# Side-chain chemistry at a nanobody interface with a transposase zinc-ribbon protein

The site on this target, a transposase zinc-ribbon domain-containing protein from Alphaproteobacteria, posed a problem of mixed chemistry. Its helices and loops placed aromatic and aliphatic side chains among charged ones, so a nanobody had to cover nonpolar surface without stranding polar groups away from water.

Target sequence: MSHEPYYAQPAYSARQDGASSKASGRSPSVGEMLESEEFCRGLLESARWPDGPVCMRCNAKGAASRLTTRPGLWTCKACRRCQYSVTSGTQLHRSRLPVSAWVKLFYATQIRNQNLTASQVSRRFSVAYLTAKSMLRRIDALKREMPEMADRLERSLRDLAASNARN

Starting nanobody: EVQLVESGGGLVQPGRSLTLSCAASGFTFGILLMGWYRQAPGKQRELVAAILGPFTREADSVKGRFTISRDNAKNSIYLQMNSLRPEDTALYYCAASLLATLKSYWGQGTQVTVSS

Computed backbone of the complex, before any changes:
Amino acid sequence: MSHEPYYAQPAYSARQDGASSKASGRSPSVGEMLESEEFCRGLLESARWPDGPVCMRCNAKGAASRLTTRPGLWTCKACRRCQYSVTSGTQLHRSRLPVSAWVKLFYATQIRNQNLTASQVSRRFSVAYLTAKSMLRRIDALKREMPEMADRLERSLRDLAASNARN
Amino acid sequence: EVQLVESGGGLVQPGRSLTLSCAASGFTFGILLMGWYRQAPGKQRELVAAILGPFTREADSVKGRFTISRDNAKNSIYLQMNSLRPEDTALYYCAASLLATLKSYWGQGTQVTVSS
């Protein structure tokens, strides 16, 4: 059976749509895709755990169980000590912000290279000024203190943007 | 390793409908870009529809007639094919790729034949 490698013809690839005026069925922008909480959580989970969740307490791999009633929560079957999310034990921990807010800010500042002030973040994300300052600081800390996770997130977002742009 | 199994093909009359299914097994973790391709005799393989997360897209040649969907609980995607035409006759393949990698997976294909 003859077929081209899948990565050369991705079904969602903007490269195959190189022309600018593909009709009404336009692909969503990266910004529109990042409005999905579920999609953003998946991006962050893949960035943190390329081979699946790793327990933050006992470091067990392959022992995580997803809670069906609580999206984004995992339990460790090995130690049974805690429930955790993709942000647990990171610089994003203890935030009431959705994962999509963090991924959108990461995209804006790290992929789009926007030099956002805390006031701009406060308005764009509808958060208090001090919360916006904290958000910017925590993104910087994530890059500094968890560079492998940040690098994988950056690669995923750049691949997504590149695929979408060659429309 | 991810394995893809298609089903739902067959012989149908023009104007009728079919639903193709593709079940992914062996998937461990990550975001999977999935889609349907088809290849008619004597023609090159072409994209029919794709899904990435909650986002879907159908090729212009089938837009309005075919719809791709996903059931995350079953790790499955579906292609609803309505208003079938003889030119839709082809071998239909399920394909998958992990985002930000070069790993690609293909099913064996399921035949769809639209004929009077």

All structures and binding effects were computed, and none was checked by experiment. Numbering runs sequentially along each chain rather than by an antibody scheme. Each trial altered the baseline, meaning the best design up to that point.

## CDR2 and the start of CDR3

Trial 1 made the substitution F55V in CDR2, where Phe55 lay against the target's Pro28, Met33 and Phe39. The variant scored below the baseline and was set aside. It had no reliable binding pose, but valine was plausibly too short to cover this hydrophobic patch.

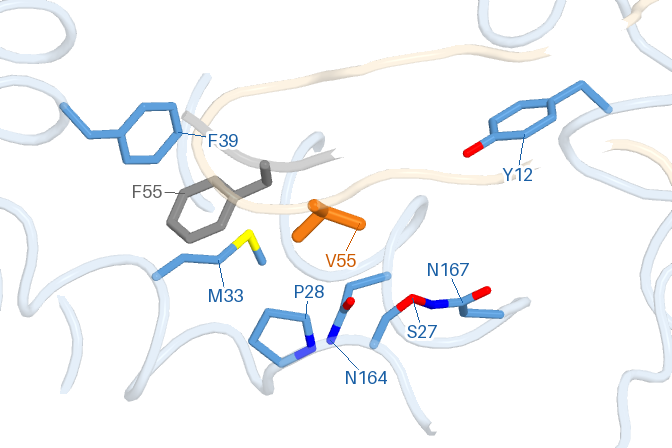
F55V near target Pro28, Met33 and Phe39, with the old side chain gray, the new one orange and target residues blue. Here and below, any dashes link polar atoms that lie close in one sampled model; a bond that most other predictions lack is treated as absent in the text.

Trial 2 combined A50I in CDR2 with S97V and A100T in CDR3. The original residues grazed the target's Tyr12, Tyr6 and Ser156, respectively. The combination underperformed in silico and was dropped. The model could not place this variant with confidence. Added branching may have crowded the interface, though no single substitution could be blamed.

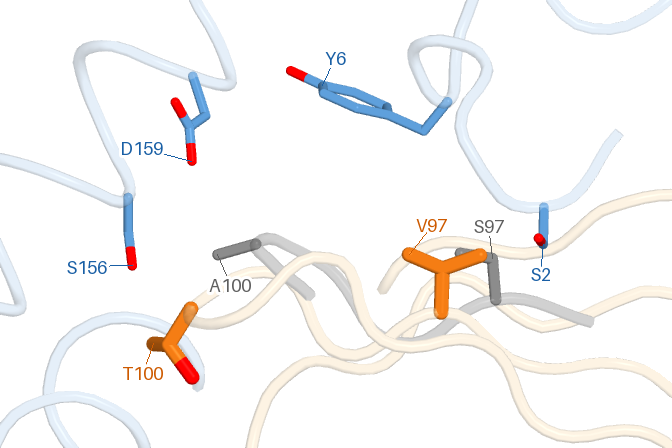
A100T and S97V with target Ser2, Tyr6, Ser156 and Asp159.

Trial 3 introduced A96Y at a CDR3 alanine with no lasting target contact. It was predicted to strengthen binding and became the baseline. Tyr96 made no steady contact either, but the pose shifted. In CDR1, Phe27 met the target's Asp51 and Gly52, the Gly30 backbone hydrogen-bonded to target Ser46, and Ile31 left target Gly42. The benefit was probably indirect, perhaps through the way the ring supported the binder's loops.

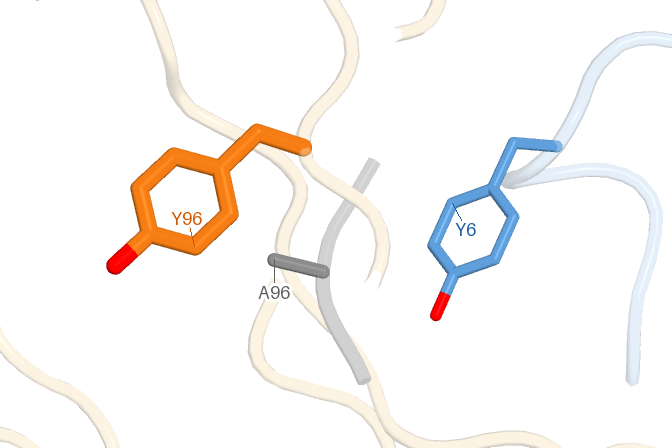
A96Y with target Tyr6.

## CDR1 and the facing helix

In trial 4, L32P replaced a leucine resting on Gly42 and Leu43 of a target helix. The variant was expected to be a much weaker binder and was discarded. No dependable pose emerged. Proline likely sacrificed the leucine's packing while also distorting the loop backbone.

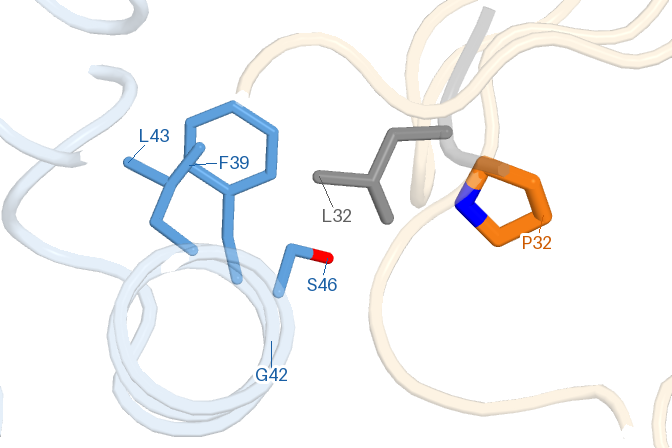
L32P beside target Phe39, Gly42, Leu43 and Ser46.

Trial 5 tested G35F at the end of CDR1, where the glycine had no regular target partner. It scored far below the baseline, so Gly35 stayed. The pose was uncertain and contacts offered no explanation, although a large ring may not have fitted within the nanobody's own packing.

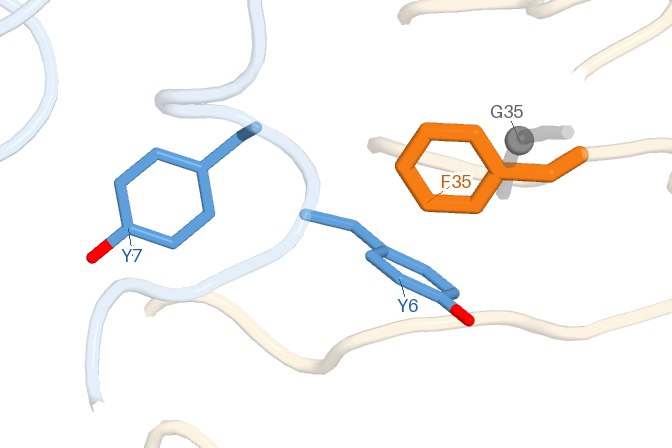
G35F with target Tyr6 and Tyr7.

## The CDR2 turn

Trial 6 made P54S, changing a proline that sat against the target's Phe39. This was predicted to weaken binding greatly and was not kept. The complex could not be modelled reliably. Proline presumably offered both a nonpolar face and a constrained turn, neither of which serine could supply.

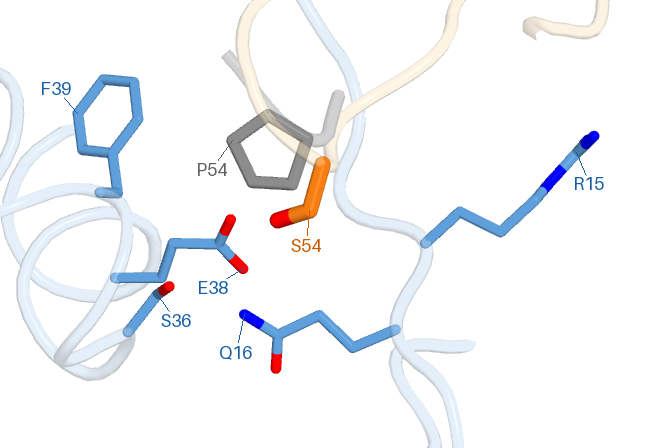
P54S near target Ser36, Glu38 and Phe39.

Trial 7 tested F55I. In this baseline, Phe55 touched the target's Ser13 and Ala14 as well as Pro28, Met33 and Phe39. The variant underperformed by a wide margin in silico and was dropped. As with valine, no clear pose formed, suggesting that a branched hydrophobic side chain could not stand in for a broad, flat ring.

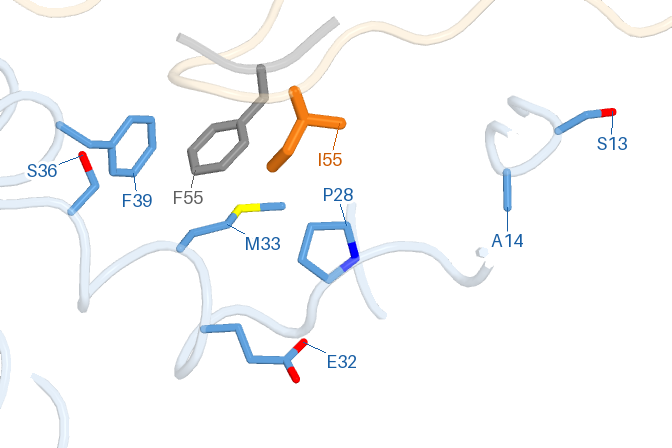
F55I among target Ser13, Ala14, Pro28, Met33 and Phe39.

In trial 8, R57A shortened an arginine that ran along the target's Pro10, Ala11 and Tyr12 and hydrogen-bonded to the Ala11 backbone. It scored far below the baseline, and Arg57 was retained. The variant's placement was unresolved, but alanine probably lacked the reach and the side-chain donors to hold this target loop.

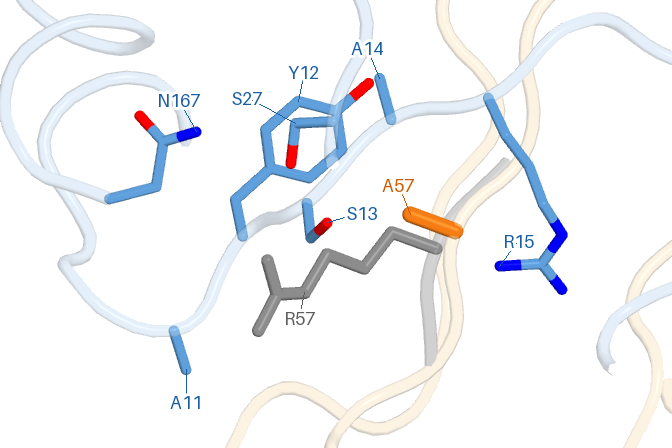
R57A beside target Ala11, Tyr12 and Ser13.

## CDR3 and the flank of CDR2

Trial 9 made L102R in CDR3, where the leucine contacted the target's Tyr7 and Asp159. The variant outperformed the baseline in silico and replaced it. Arg102 formed a salt bridge with target Asp159 and lay against target Arg155, despite their like charges. Elsewhere, binder Leu47, Phe55 and Arg57 lost touch with target Gln9, Ser13 and Pro10, respectively. Giving the aspartate a charged partner in place of a hydrophobic neighbour may have outweighed those costs.

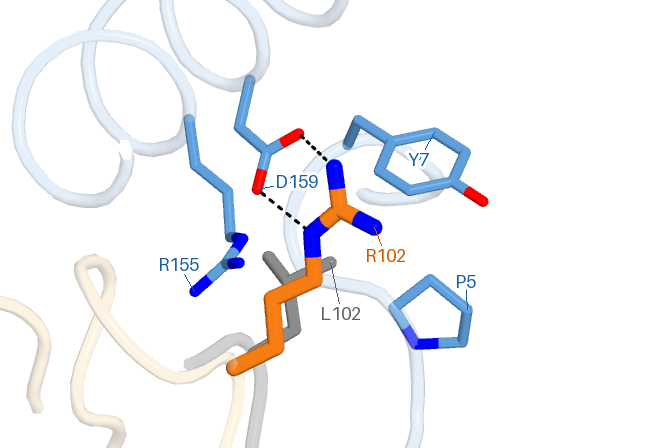
L102R with target Tyr7, Arg155 and Asp159.

Trial 10 combined T56L, E58Y and R102G. Thr56 had hydrogen-bonded through its backbone to target Ser13, Glu58 had brushed target Arg15, and Arg102 had held the salt bridge beside target Arg155. Together the substitutions were predicted to strengthen binding, and all were carried forward.

In the shifted pose, Leu56 packed against target Tyr12, Tyr58 had no steady partner, and Gly102 only skimmed target Arg155. Binder Leu47, Phe55 and Arg57 parted from target Pro10, Ala14 and Tyr12, respectively. New hydrophobic packing or relief of charge repulsion could have helped, but the contributions were not separable. The salt bridge appeared dispensable in this combination.

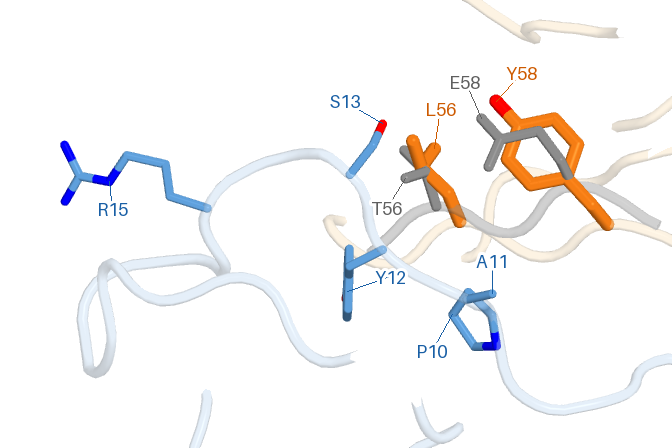
T56L and E58Y near target Tyr12, Ser13 and Arg15.

## The patch around target Phe39

Trial 11 introduced F55L, with Phe55 now seated on the target's Pro28, Met33, Ser36 and Phe39. The result was expected to be a far weaker binder and was set aside. Leu55 reached target Ser27, Pro28 and Met33 but missed Phe39. The nanobody moved, bringing its Ile31 onto target Phe39, Gly42 and Leu43 while losing the Phe27 packing and the Gly30 hydrogen bond. Like valine and isoleucine, leucine seemed unable to span the patch as the aromatic ring did.

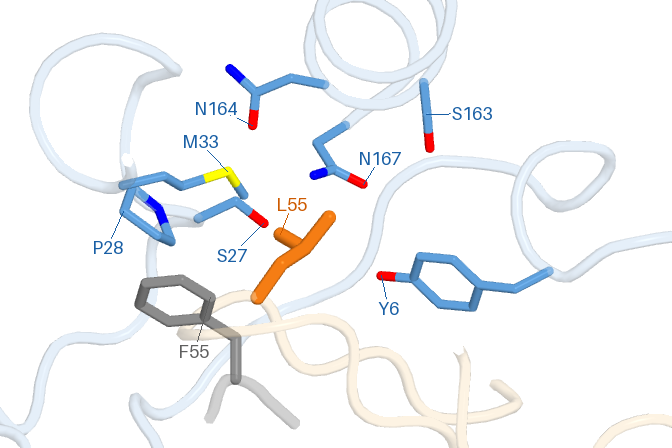
F55L with target Ser27, Pro28 and Met33.

Trial 12 joined L33T, P54V and S97F. Of the original residues, only Pro54 had a steady partner, the target's Phe39. The variant scored well below the baseline and was not kept. In an altered pose, Val54 merely grazed target Ser36 and Glu38, while Thr33 and Phe97 found no lasting contact. Binder Phe27 traded target Asp51 for Pro53, and binder Phe29 met target Ser46 as the Gly30 hydrogen bond broke. Loss of the proline would fit the P54S result, though the other substitutions may have contributed.

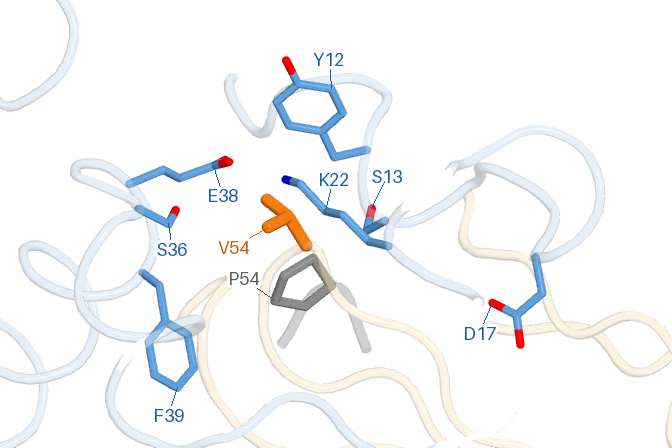
P54V beside target Ser36, Glu38 and Phe39.

## CDR1 and CDR3 around target Ser46

Trial 13 changed CDR1 with F27T, G30Y and L32F. Phe27 had covered target Asp51 and Gly52, Gly30 had hydrogen-bonded to target Ser46, and Leu32 had rested on target Gly42 and Leu43. The set was predicted to weaken binding sharply and was discarded.

After a shift in pose, Thr27 kept only faint contact with the same partners, Tyr30 brushed target Glu45 and Arg66, and Phe32 lay on target Ser46. Binder Ile31 gained target Glu38, while binder Phe29 lost target Trp74. Redistributing bulk along the loop probably spoiled its close fit, with no one substitution isolated as the cause.

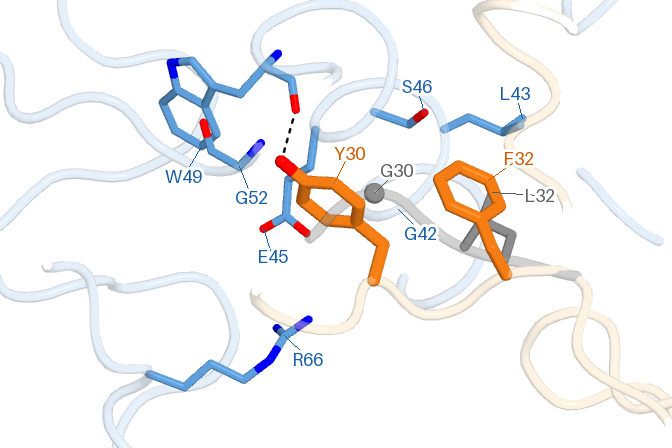
G30Y and L32F near target Glu45, Ser46 and Arg66, with the old binder laid onto the new pose.

Trial 14 made A100K in CDR3. The alanine nestled against the target's Ser46 and Arg152, its backbone hydrogen-bonded to target Ser156. The variant underperformed heavily in silico, so Ala100 remained. Lys100 touched target Pro50 and Ser156 without that hydrogen bond. The pose moved as well, with binder Ile31 engaging target Phe39, Gly42 and Leu43 as the Phe27 and Gly30 contacts disappeared. Lysine was likely too long for this space, and its charge may have been unwelcome near target Arg152.

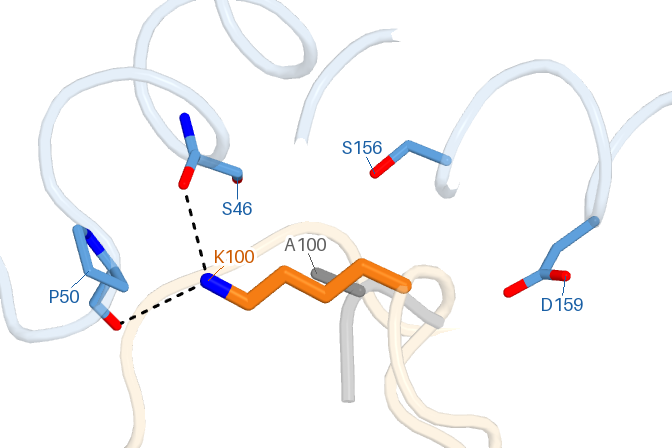
A100K with target Ser46, Pro50 and Ser156, the old binder overlaid on the new pose.

Trial 15 applied F27Q to the CDR1 ring lying over the target's Asp51 and Gly52. It scored below the baseline and was dropped. Gln27 made no steady contact, and in the shifted pose the Gly30 hydrogen bond and Leu32 packing gave way to contacts between binder Ile31 and target Phe39, Gly42 and Leu43. A flat ring probably suited the exposed backbone around the target glycine better than a polar side chain did.

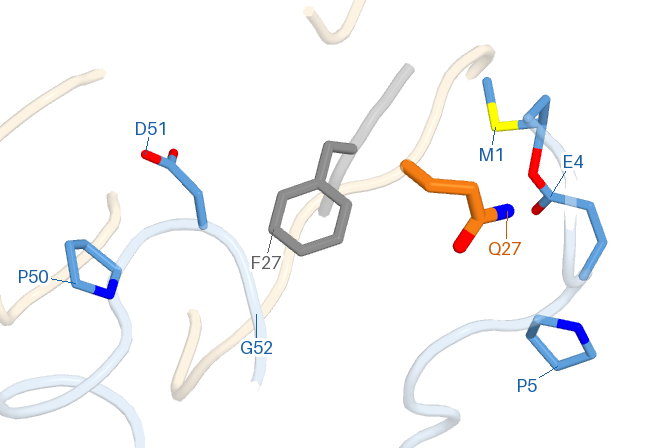
F27Q near target Pro50, Asp51 and Gly52.

## CDR1 and the target's N-terminal segment

Trial 16 tested L33G, at a leucine with no persistent target contact in this baseline. The variant was expected to be a much weaker binder and was not adopted. The Gly33 backbone hydrogen-bonded to target Tyr6, and the pose changed so that binder Leu47, Leu56 and Arg57 met target Gln9, Arg15 and Tyr12, respectively. Meanwhile, binder Phe27, Gly30 and Leu99 lost their contacts with target Asp51, Ser46 and Leu160. Leu33 may have braced the binding loops from within, a role that a smaller residue would fill poorly.

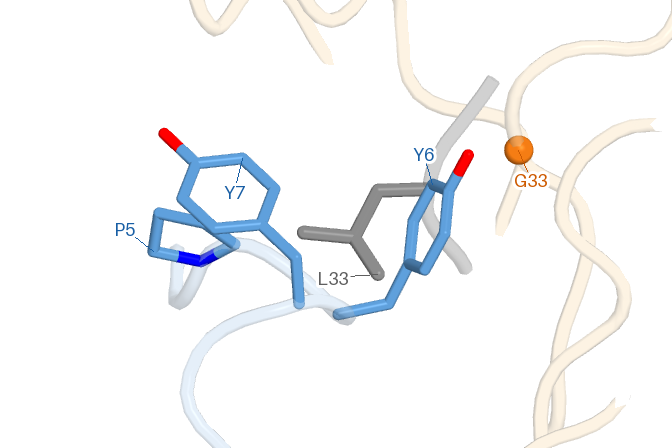
L33G with target Pro5, Tyr6 and Tyr7.

## The whole interface

The best design came from trial 10 and differed from the start by T56L, E58Y, A96Y and L102G. It scored far above the starting nanobody, and its interface was modelled with confidence.

Final sequence: EVQLVESGGGLVQPGRSLTLSCAASGFTFGILLMGWYRQAPGKQRELVAAILGPFLRYADSVKGRFTISRDNAKNSIYLQMNSLRPEDTALYYCAYSLLATGKSYWGQGTQVTVSS

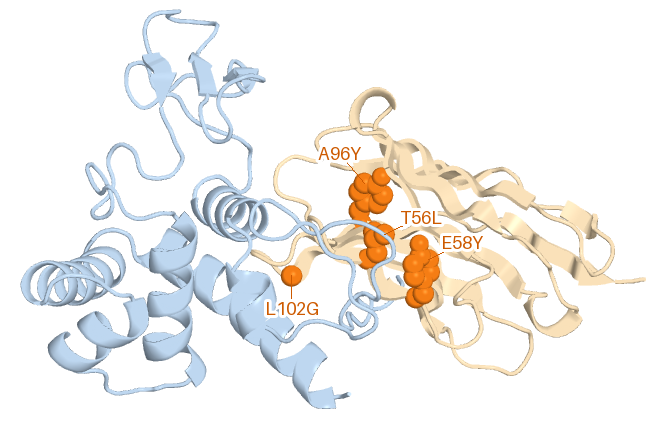
The whole final complex, with the target pale blue, the binder pale orange and the side chains that differ from the start as orange spheres.

The predictions favored a binder that covered the hydrophobic patch around target Phe39 with CDR2, using an aromatic ring at 55, proline at 54 and, though it was never varied, leucine at 52. Beside these, Leu56 met target Tyr12, and Arg57 supplied a long hydrogen-bond donor that reached the backbone of target Tyr6.

In CDR1, the favored pattern was an aromatic Phe27 over target Asp51 and Gly52, a compact Gly30 bonded to target Ser46, and Leu32 against the helix. Binder Phe29, also unvaried, sat among target Glu45, Trp49, Gly52, Pro53 and Trp74. In CDR3, Leu99 and a small Ala100 fitted against the helix bearing target Ser156. Binder Leu33, Gly35 and Tyr96 were preferred even without steady target contacts.

The predictions argued against aliphatic replacements at binder position 55, loss of Pro54 or Arg57, proline at 32, a polar residue at 27, truncation at 33, and bulk at 35 or 100. New contacts elsewhere did not compensate in variants whose pose pulled binder Gly30 out of its hydrogen bond with target Ser46.